# Minibinder design against a gammaproteobacterial TIR domain

The target is a TIR domain-containing protein from Gammaproteobacteria, and the sequence shown may cover only one of its domains. Its binding site centres on two stretches of β-strand, together with neighbouring helices and loops. The binder is a 64-residue miniprotein with three strands and a helix.

Target sequence: MTKKVFISYSHKDEAFKDSLIEYLSSLKRRGVIESWNDREIKAGDEWSDEINAHLNDADIVLLLISSSFNASEYCTSTELKGALEKHENSEALVIPIILRACDWQDLPYSKLQGLPKDGRPIQSWGDEDEAWLDVIGGIKKSIENFKKKIMPSKQA

Starting binder: QPPPYDPGIRPLVLEILDDGRFNATMFLLDPRGRPWIARIPGATAREIREFEREIDRRLEAAAQ

Folding the sequences together gives this model.
Amino acid sequence: MTKKVFISYSHKDEAFKDSLIEYLSSLKRRGVIESWNDREIKAGDEWSDEINAHLNDADIVLLLISSSFNASEYCTSTELKGALEKHENSEALVIPIILRACDWQDLPYSKLQGLPKDGRPIQSWGDEDEAWLDVIGGIKKSIENFKKKIMPSKQA
Amino acid sequence: QPPPYDPGIRPLVLEILDDGRFNATMFLLDPRGRPWIARIPGATAREIREFEREIDRRLEAAAQ
């Protein structure tokens, strides 16, 4: 299944973001390729509009939660609030991924069910690979539950 | 005009392809707070990591 994922992370958590992307690649293993041949870096004159367009178009929004992320102005941004509203309206799927131990109970995403299971920060697992496998499993389950919500035919 | 975001936060958009590769779009601020968009089609996770590090080097060098 081809899915569009919007990820928000603190630059200080780049290593966790790298791990997440590696595990996301395991979600699909079929050979249909449409790729662009050119890499591109350009000035982003309409940066905010393009971010909002992608956020509105994304199937899944992943928030990589840490003390660095929580300290940012992004966690109270209108863009994040908009994504959370879409989640409440079943128009998008927003999933917090707890990277490191941090206090996030007073933040707008505190009411969402976080991953890995029980909201255990990835760093608190004895085996970080098991934590990422649990995250991927949780993402798959959330996608399946989201599909059931928007396809109201015969439910289990 | 300039982005309303914290310069430490990066939006990253991935379109996951059927073979496990990605079309990736990154939204970055250079050290002067100027917005940049970087795209890499058909990339593996390793290629995305390497591309982000290369962009950081280029933006840092351009800032002085």
């Amino acid at each position: 299944m081809t899915k569009k994922v919007f990820i928000s992370y603190s630059h200080k958590d780049e290593a966790f973001k790298d791990s997440l992307i590696e595990y996301l690649s395991s979600l699909k293993r079929r050979g249909v390729i449409e790729s662009w041949n050119d890499r591109e870096i350009k000035a982003g004159d309409e940066w905010s509009d393009e971010i909002n367009a992608h956020l509105n178009d994304a199937d899944i929004v992943l928030l990589l939660i840490s003390s660095s992320f929580n300290a940012s102005e992004y966690c109270t941004s209108t863009e994040l609030k908009g994504a959370l509203e879409k989640h409440e309206n079943s128009e998008a799927l927003v999933i917090p991924i707890i990277l490191r131990a941090c206090d996030w109970q007073d933040l707008p995403y505190s009411k969402l069910q976080g991953l890995p299971k029980d909201g255990r920060p990835i760093q608190s697992w004895g085996d970080e690979d098991e934590a990422w496998l649990d995250v991927i499993g949780g993402i798959k389950k959330s996608i399946e539950n989201f599909k059931k919500k928007i396809m109201p035919s015969k439910q289990a | 005009q300039p982005p309303p975001y914290d310069p430490g936060i990066r939006p990253l958009v991935l379109e996951i392809l059927d073979d496990g590769r990605f079309n990736a779009t990154m939204f970055l601020l250079d050290p002067r707070g100027r917005p940049w968009i970087a795209r890499i089609p058909g990339a593996t996770a390793r290629e995305i990591r390497e591309f982000e590090r290369e962009i950081d080097r280029r933006l840092e060098a351009a800032a002085q």

In the starting model, the binder's first strand pairs with target residues K3 to H11, and its third with E40 to G44. Its second strand touches target I21 and W47, while its helix faces the charged E14, K17 and D18.

Every structure and effect described here is computed, and none rests on a binding measurement. Each variant is built on, and compared with, the baseline, meaning the best design up to that point.

## I9S/P11E

I9S/P11E, both in the binder's first strand, is predicted to be neutral. I9 sits against target Y9, S10, F69, S72 and Y74, whereas the small, polar serine only grazes that patch. At position 11, glutamate keeps proline's contact with target F6 and trades I51 for Y74. Binder Y5 also loses its packing. The contacts do not explain why these losses are tolerated, and the baseline stays.

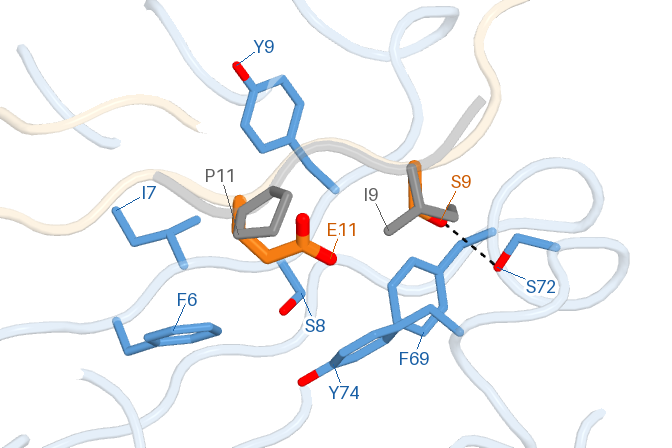
Binder I9S/P11E with target F6, Y9, F69, S72 and Y74, showing old side chains in gray, new ones in orange and target residues in blue. In every panel, a dashed line is a polar contact in that particular model; the discussion ignores those that don't recur across predictions.

## E52D

E52D, in the binder's helix, performs on a par with the baseline in silico. The shorter acid keeps the salt bridge to target K17 but loses a hydrogen bond to Y9 and packing against E14. Binder R10 gains a salt bridge to target E14, which may compensate. E52 is retained.

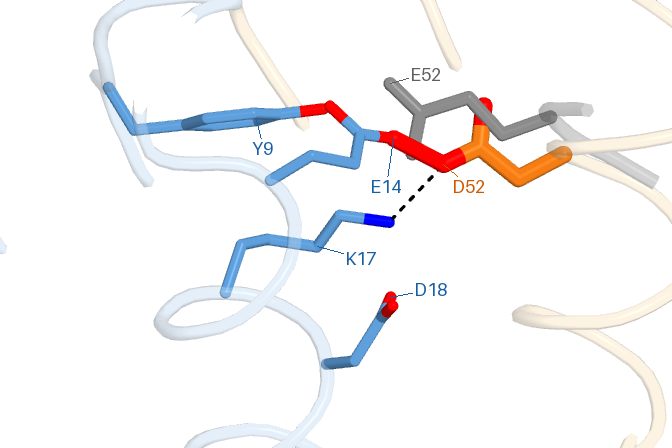
Binder E52D with target Y9, E14, K17 and D18.

## L14D/R39Y

L14D/R39Y is predicted to be strongly deleterious and is discarded. No reliable pose emerges, so only the original contacts can be read. L14, in the first strand, shares a backbone hydrogen bond with target V5 and rests on I7 and I21. R39, in the third, pairs with the backbone of target E40 and forms a salt bridge to E50. Burying an aspartate among hydrophobic residues is a plausible cause, but tyrosine also removes the charge at 39, and the effects cannot be separated.

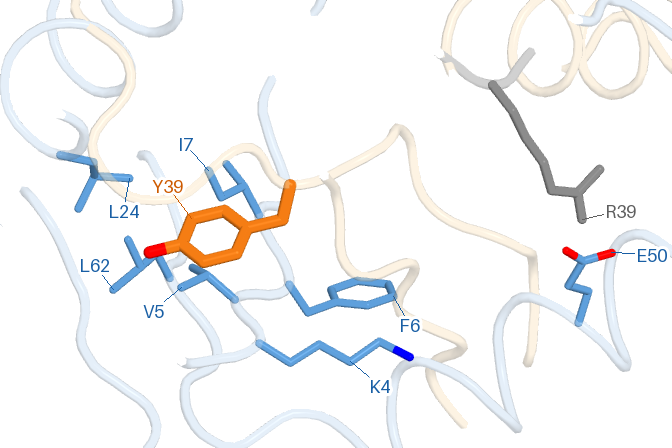
Binder R39Y, laid onto the earlier design's pose, with target residues including K4, F6 and E50.

## L14E/I40E

L14E/I40E underperforms by a wide margin in silico and is also dropped. Again there is no dependable model of the complex. Binder I40, in the third strand, originally packs against target R39, a neighbour that glutamate could in principle suit. Both variants with an acid at 14 fare badly, suggesting that the target's I7/I21 patch needs a nonpolar partner, although neither tests that mutation alone.

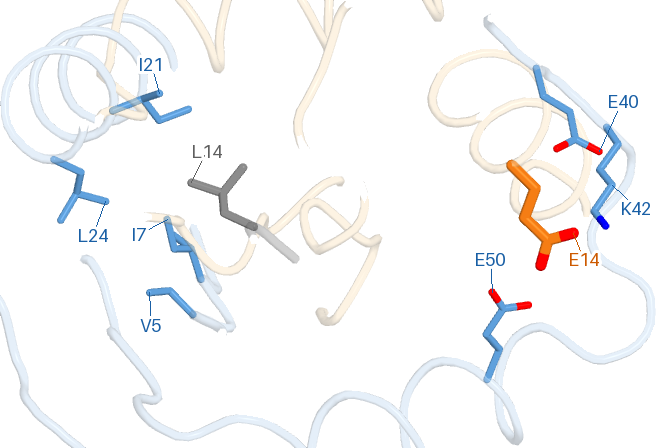
Binder L14E, laid onto the earlier design's pose, with target residues including V5, I7 and I21.

## D19N

D19N is predicted to make little difference. This binder loop residue moves from touching target I33 to packing on V32 and hydrogen bonding to its backbone. Neither the new bond nor the removal of charge brings a net benefit, so the baseline stands.

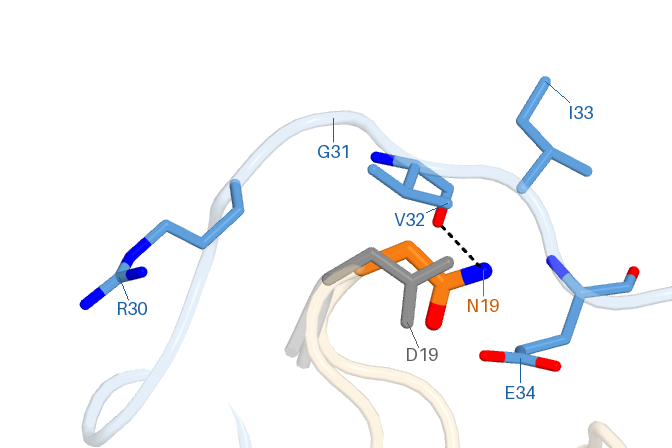
Binder D19N with target R30, V32 and I33.

## L28A/P35R

L28A/P35R comes out level in silico and is not adopted. In the second strand, leucine and alanine alike only brush target W47. In the third, arginine preserves proline's backbone hydrogen bond to target G44 and its packing on W47, which may explain the tolerance. Elsewhere, binder A38 and E54 gain contact with target I41, while binder R53 loses its salt bridge to target D18.

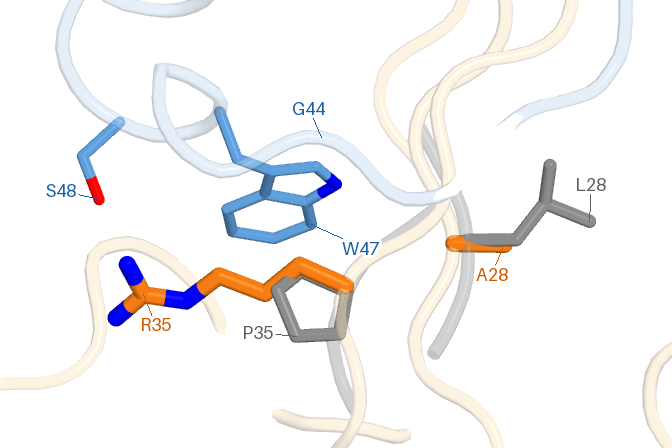
Binder L28A/P35R with target G44, W47 and S48.

## P11F

P11F is predicted to be beneficial and becomes the baseline. Proline in this first-strand position touches target F6 and I51. Phenylalanine keeps both and also reaches S8, W47 and Y74. The large ring probably fills a mostly aromatic hollow that proline leaves partly empty, and phenylalanine is generally better suited to a β-strand. The gain comes despite a few lost contacts, including the hydrogen bond from binder D6 to the backbone of target E73.

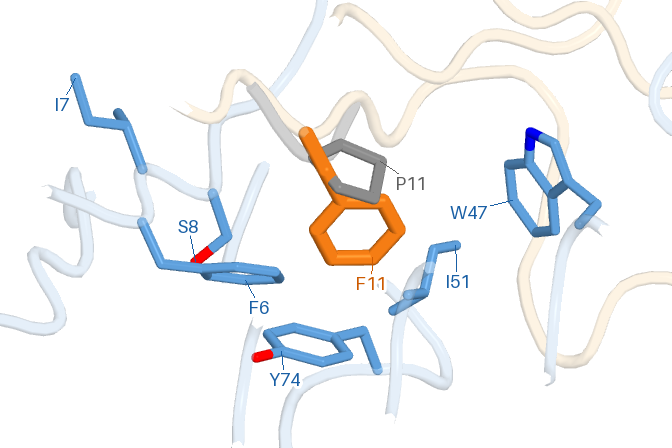
Binder P11F with target F6, S8, W47, I51 and Y74.

## P7Q/M26W

P7Q/M26W outperforms the baseline in silico, and both mutations are carried forward. Loop position 7 has no lasting target contact as either residue. In the second strand, M26 only skims target Y9, whereas tryptophan, with its indole NH, can hydrogen bond to it and does so in the model. That bond is the most visible explanation, but P7Q could contribute by changing the loop's flexibility.

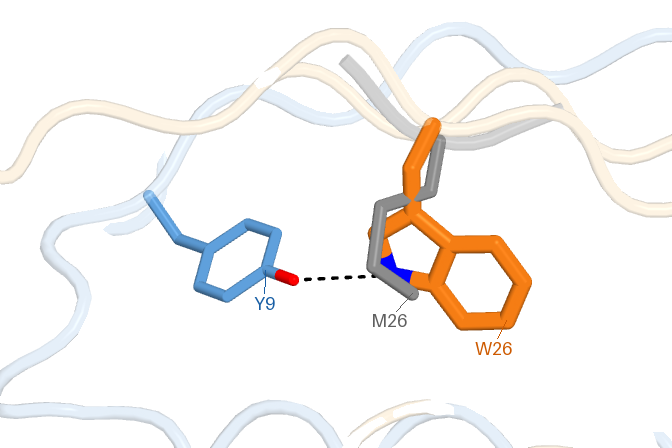
Binder M26W with target Y9.

## D56R

D56R, in the binder's helix, is predicted to be neutral. Aspartate lies near the like-charged target E14, and arginine turns that encounter into a salt bridge. Binder R10 gains one to the same glutamate. Surface ion pairs compete with water, which may be why better charge matching yields no advantage. D56 stays.

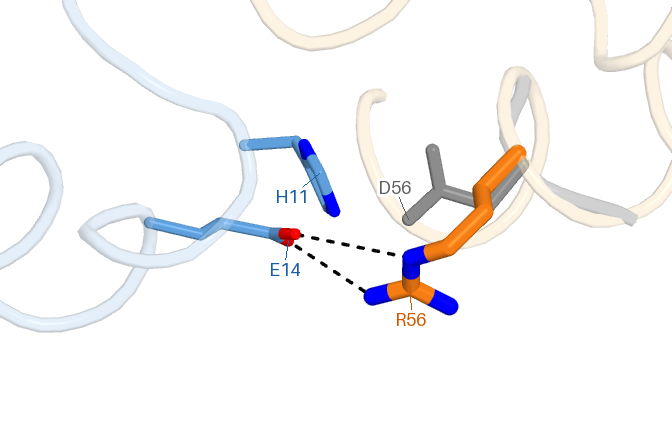
Binder D56R with target H11 and E14.

## R39K/I48P

R39K/I48P underperforms in silico and is set aside. Lysine keeps the backbone bond to target E40 but loses both the salt bridge to E50 and the close approach to the like-charged K42. Proline at 48 still touches target I21, as isoleucine does, but cannot donate a backbone hydrogen bond within the binder's helix. Nearby, binder L14 loses target I21 as L12 gains it, and binder A45 loses target E22. Either mutation could be responsible.

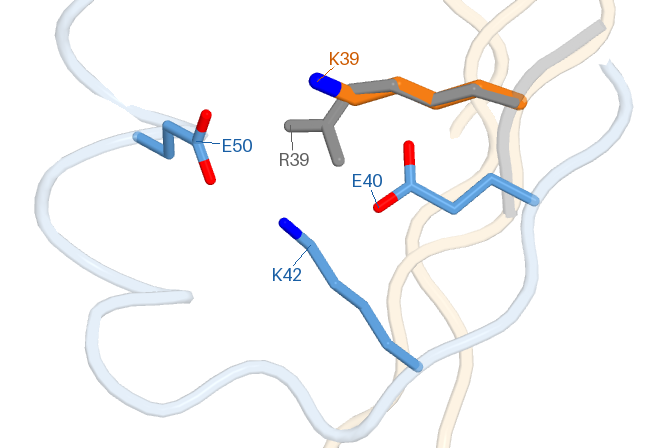
Binder R39K with target E40, K42 and E50.

## R10W/R58W

R10W/R58W is predicted to have no clear effect, leaving the baseline in place. In the first strand, W10 reproduces arginine's backbone bond to target Y9 and its packing on Y9 and H11. In the helix, W58 lies against target I41 as R58 does, while binder W36 and A38 lose that contact. The added bulk finds no new partners.

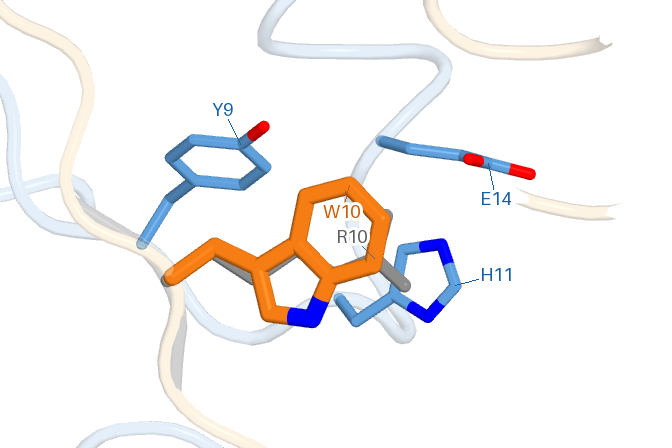
Binder R10W with target Y9, H11 and E14.

## R39K

R39K alone matches the baseline in silico and is not kept. The backbone bond to target E40 persists, the salt bridge to E50 disappears, and binder R10 gains one to target E14. The E50 bridge therefore looks dispensable. This points to I48P as the likely liability in R39K/I48P, perhaps through distortion of the helix.

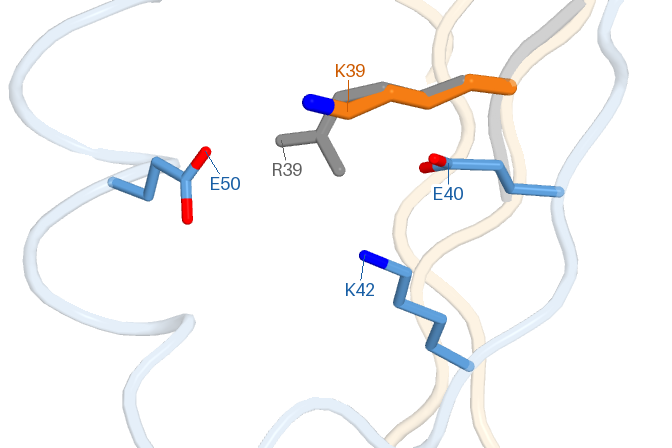
Binder R39K with target E40, K42 and E50.

## D56E/R58K

D56E/R58K is predicted to be neutral, so the baseline is unchanged. Both helix mutations conserve charge and contacts: E56 remains near the like-charged target E14, and K58 still rests on target I41. Small shifts elsewhere, including binder P3 reaching target W47, bring no net gain.

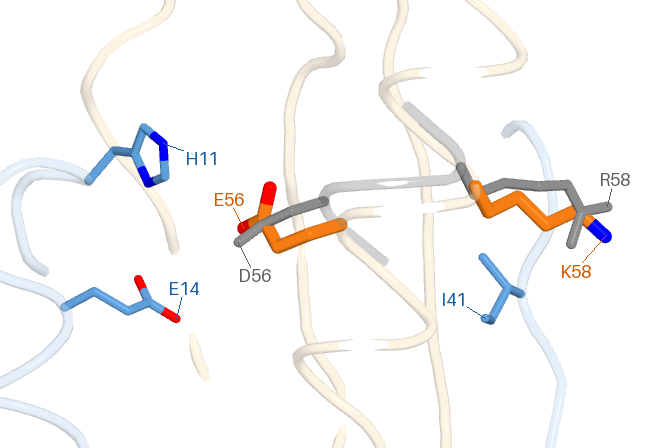
Binder D56E/R58K with target H11, E14 and I41.

## D19A/L29M

D19A/L29M outperforms in silico and becomes the baseline. Loop residue D19 by now only brushes target K28 and R30, and alanine has similarly faint contact with R29. In the second strand, methionine packs on target W47, as leucine does. Its flexible, sulfur-containing side chain may fit the ring better, but the contacts do not account for the gain, and neither mutation can be credited alone.

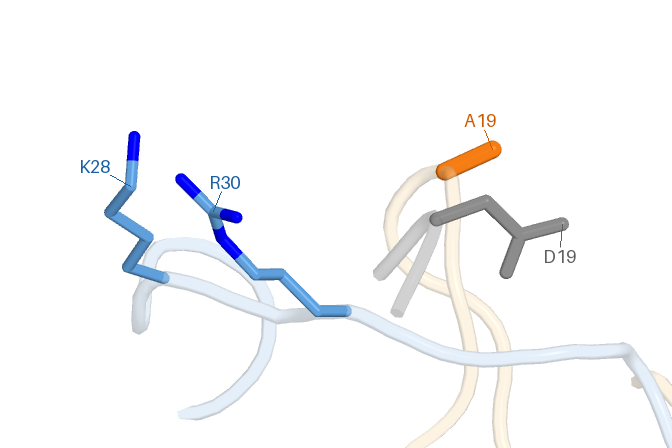
Binder D19A with target K28 and R30.

## W36M/L59M

W36M/L59M is predicted to be neutral and is not carried forward. In the third strand, methionine keeps tryptophan's contacts with target K42 and A43 but loses I41. Helix position 59 gives up its marginal contact with that same isoleucine. Binder Y5 gains contacts with target Y74 and E79, while binder E54 loses a salt bridge to target R39, so the changes may cancel.

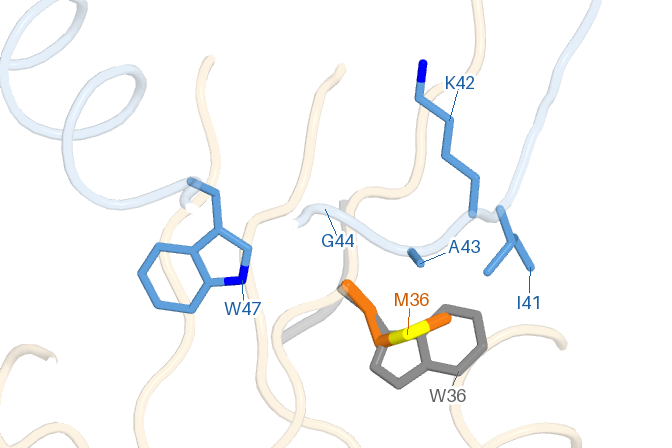
Binder W36M with target I41, K42, A43 and W47.

## D56T

D56T performs much like the baseline in silico, and aspartate is retained. Threonine removes the like charge beside target E14 and makes only glancing contact with H11 and E14. With acidic, basic and uncharged residues all faring similarly, this helix position appears to matter little.

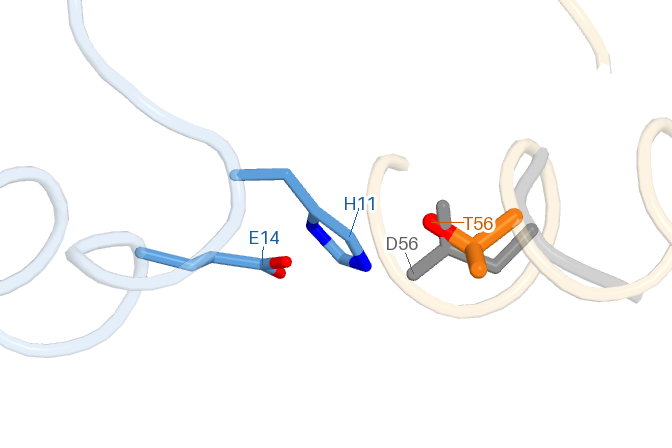
Binder D56T with target H11 and E14.

## The resulting design

The best design overall carries P7Q, P11F, D19A, M26W and L29M. It far outperforms the starting binder in silico, and its interface is modelled with confidence.

Final binder: QPPPYDQGIRFLVLEILDAGRFNATWFLMDPRGRPWIARIPGATAREIREFEREIDRRLEAAAQ

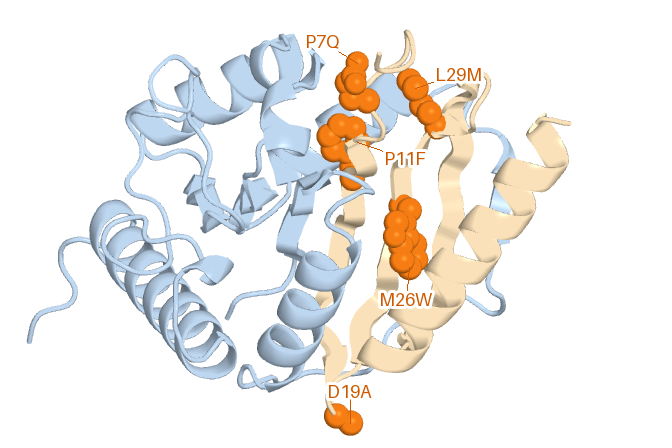
The final complex, with the target in pale blue, the binder in pale orange and side chains that differ from the start as orange spheres.

## What the target wants from a binder

The predictions favor a binder that pairs with both target strands, through backbone bonds at binder positions 8, 10, 12, 14 and 16 on one side and 35, 37 and 39 on the other. The best-supported side-chain preference is phenylalanine at 11, against target F6, W47, I51 and Y74. A hydrophobic residue at 14 appears to suit target I7 and I21, and binder F22 and F27 add aromatic packing, though neither is varied.

W26, which hydrogen bonds to target Y9, and M29, on target W47, are worth keeping along with Q7 and A19, with the caveat that these are supported only as pairs.

The predictions argue against acids at 14 and proline at 48, both inferred from double mutants. Adjusting charge or length at 56, or making conservative swaps at 39 and 52, offers no predicted benefit. Filling nonpolar space beside the paired strands looks more productive than adding surface salt bridges.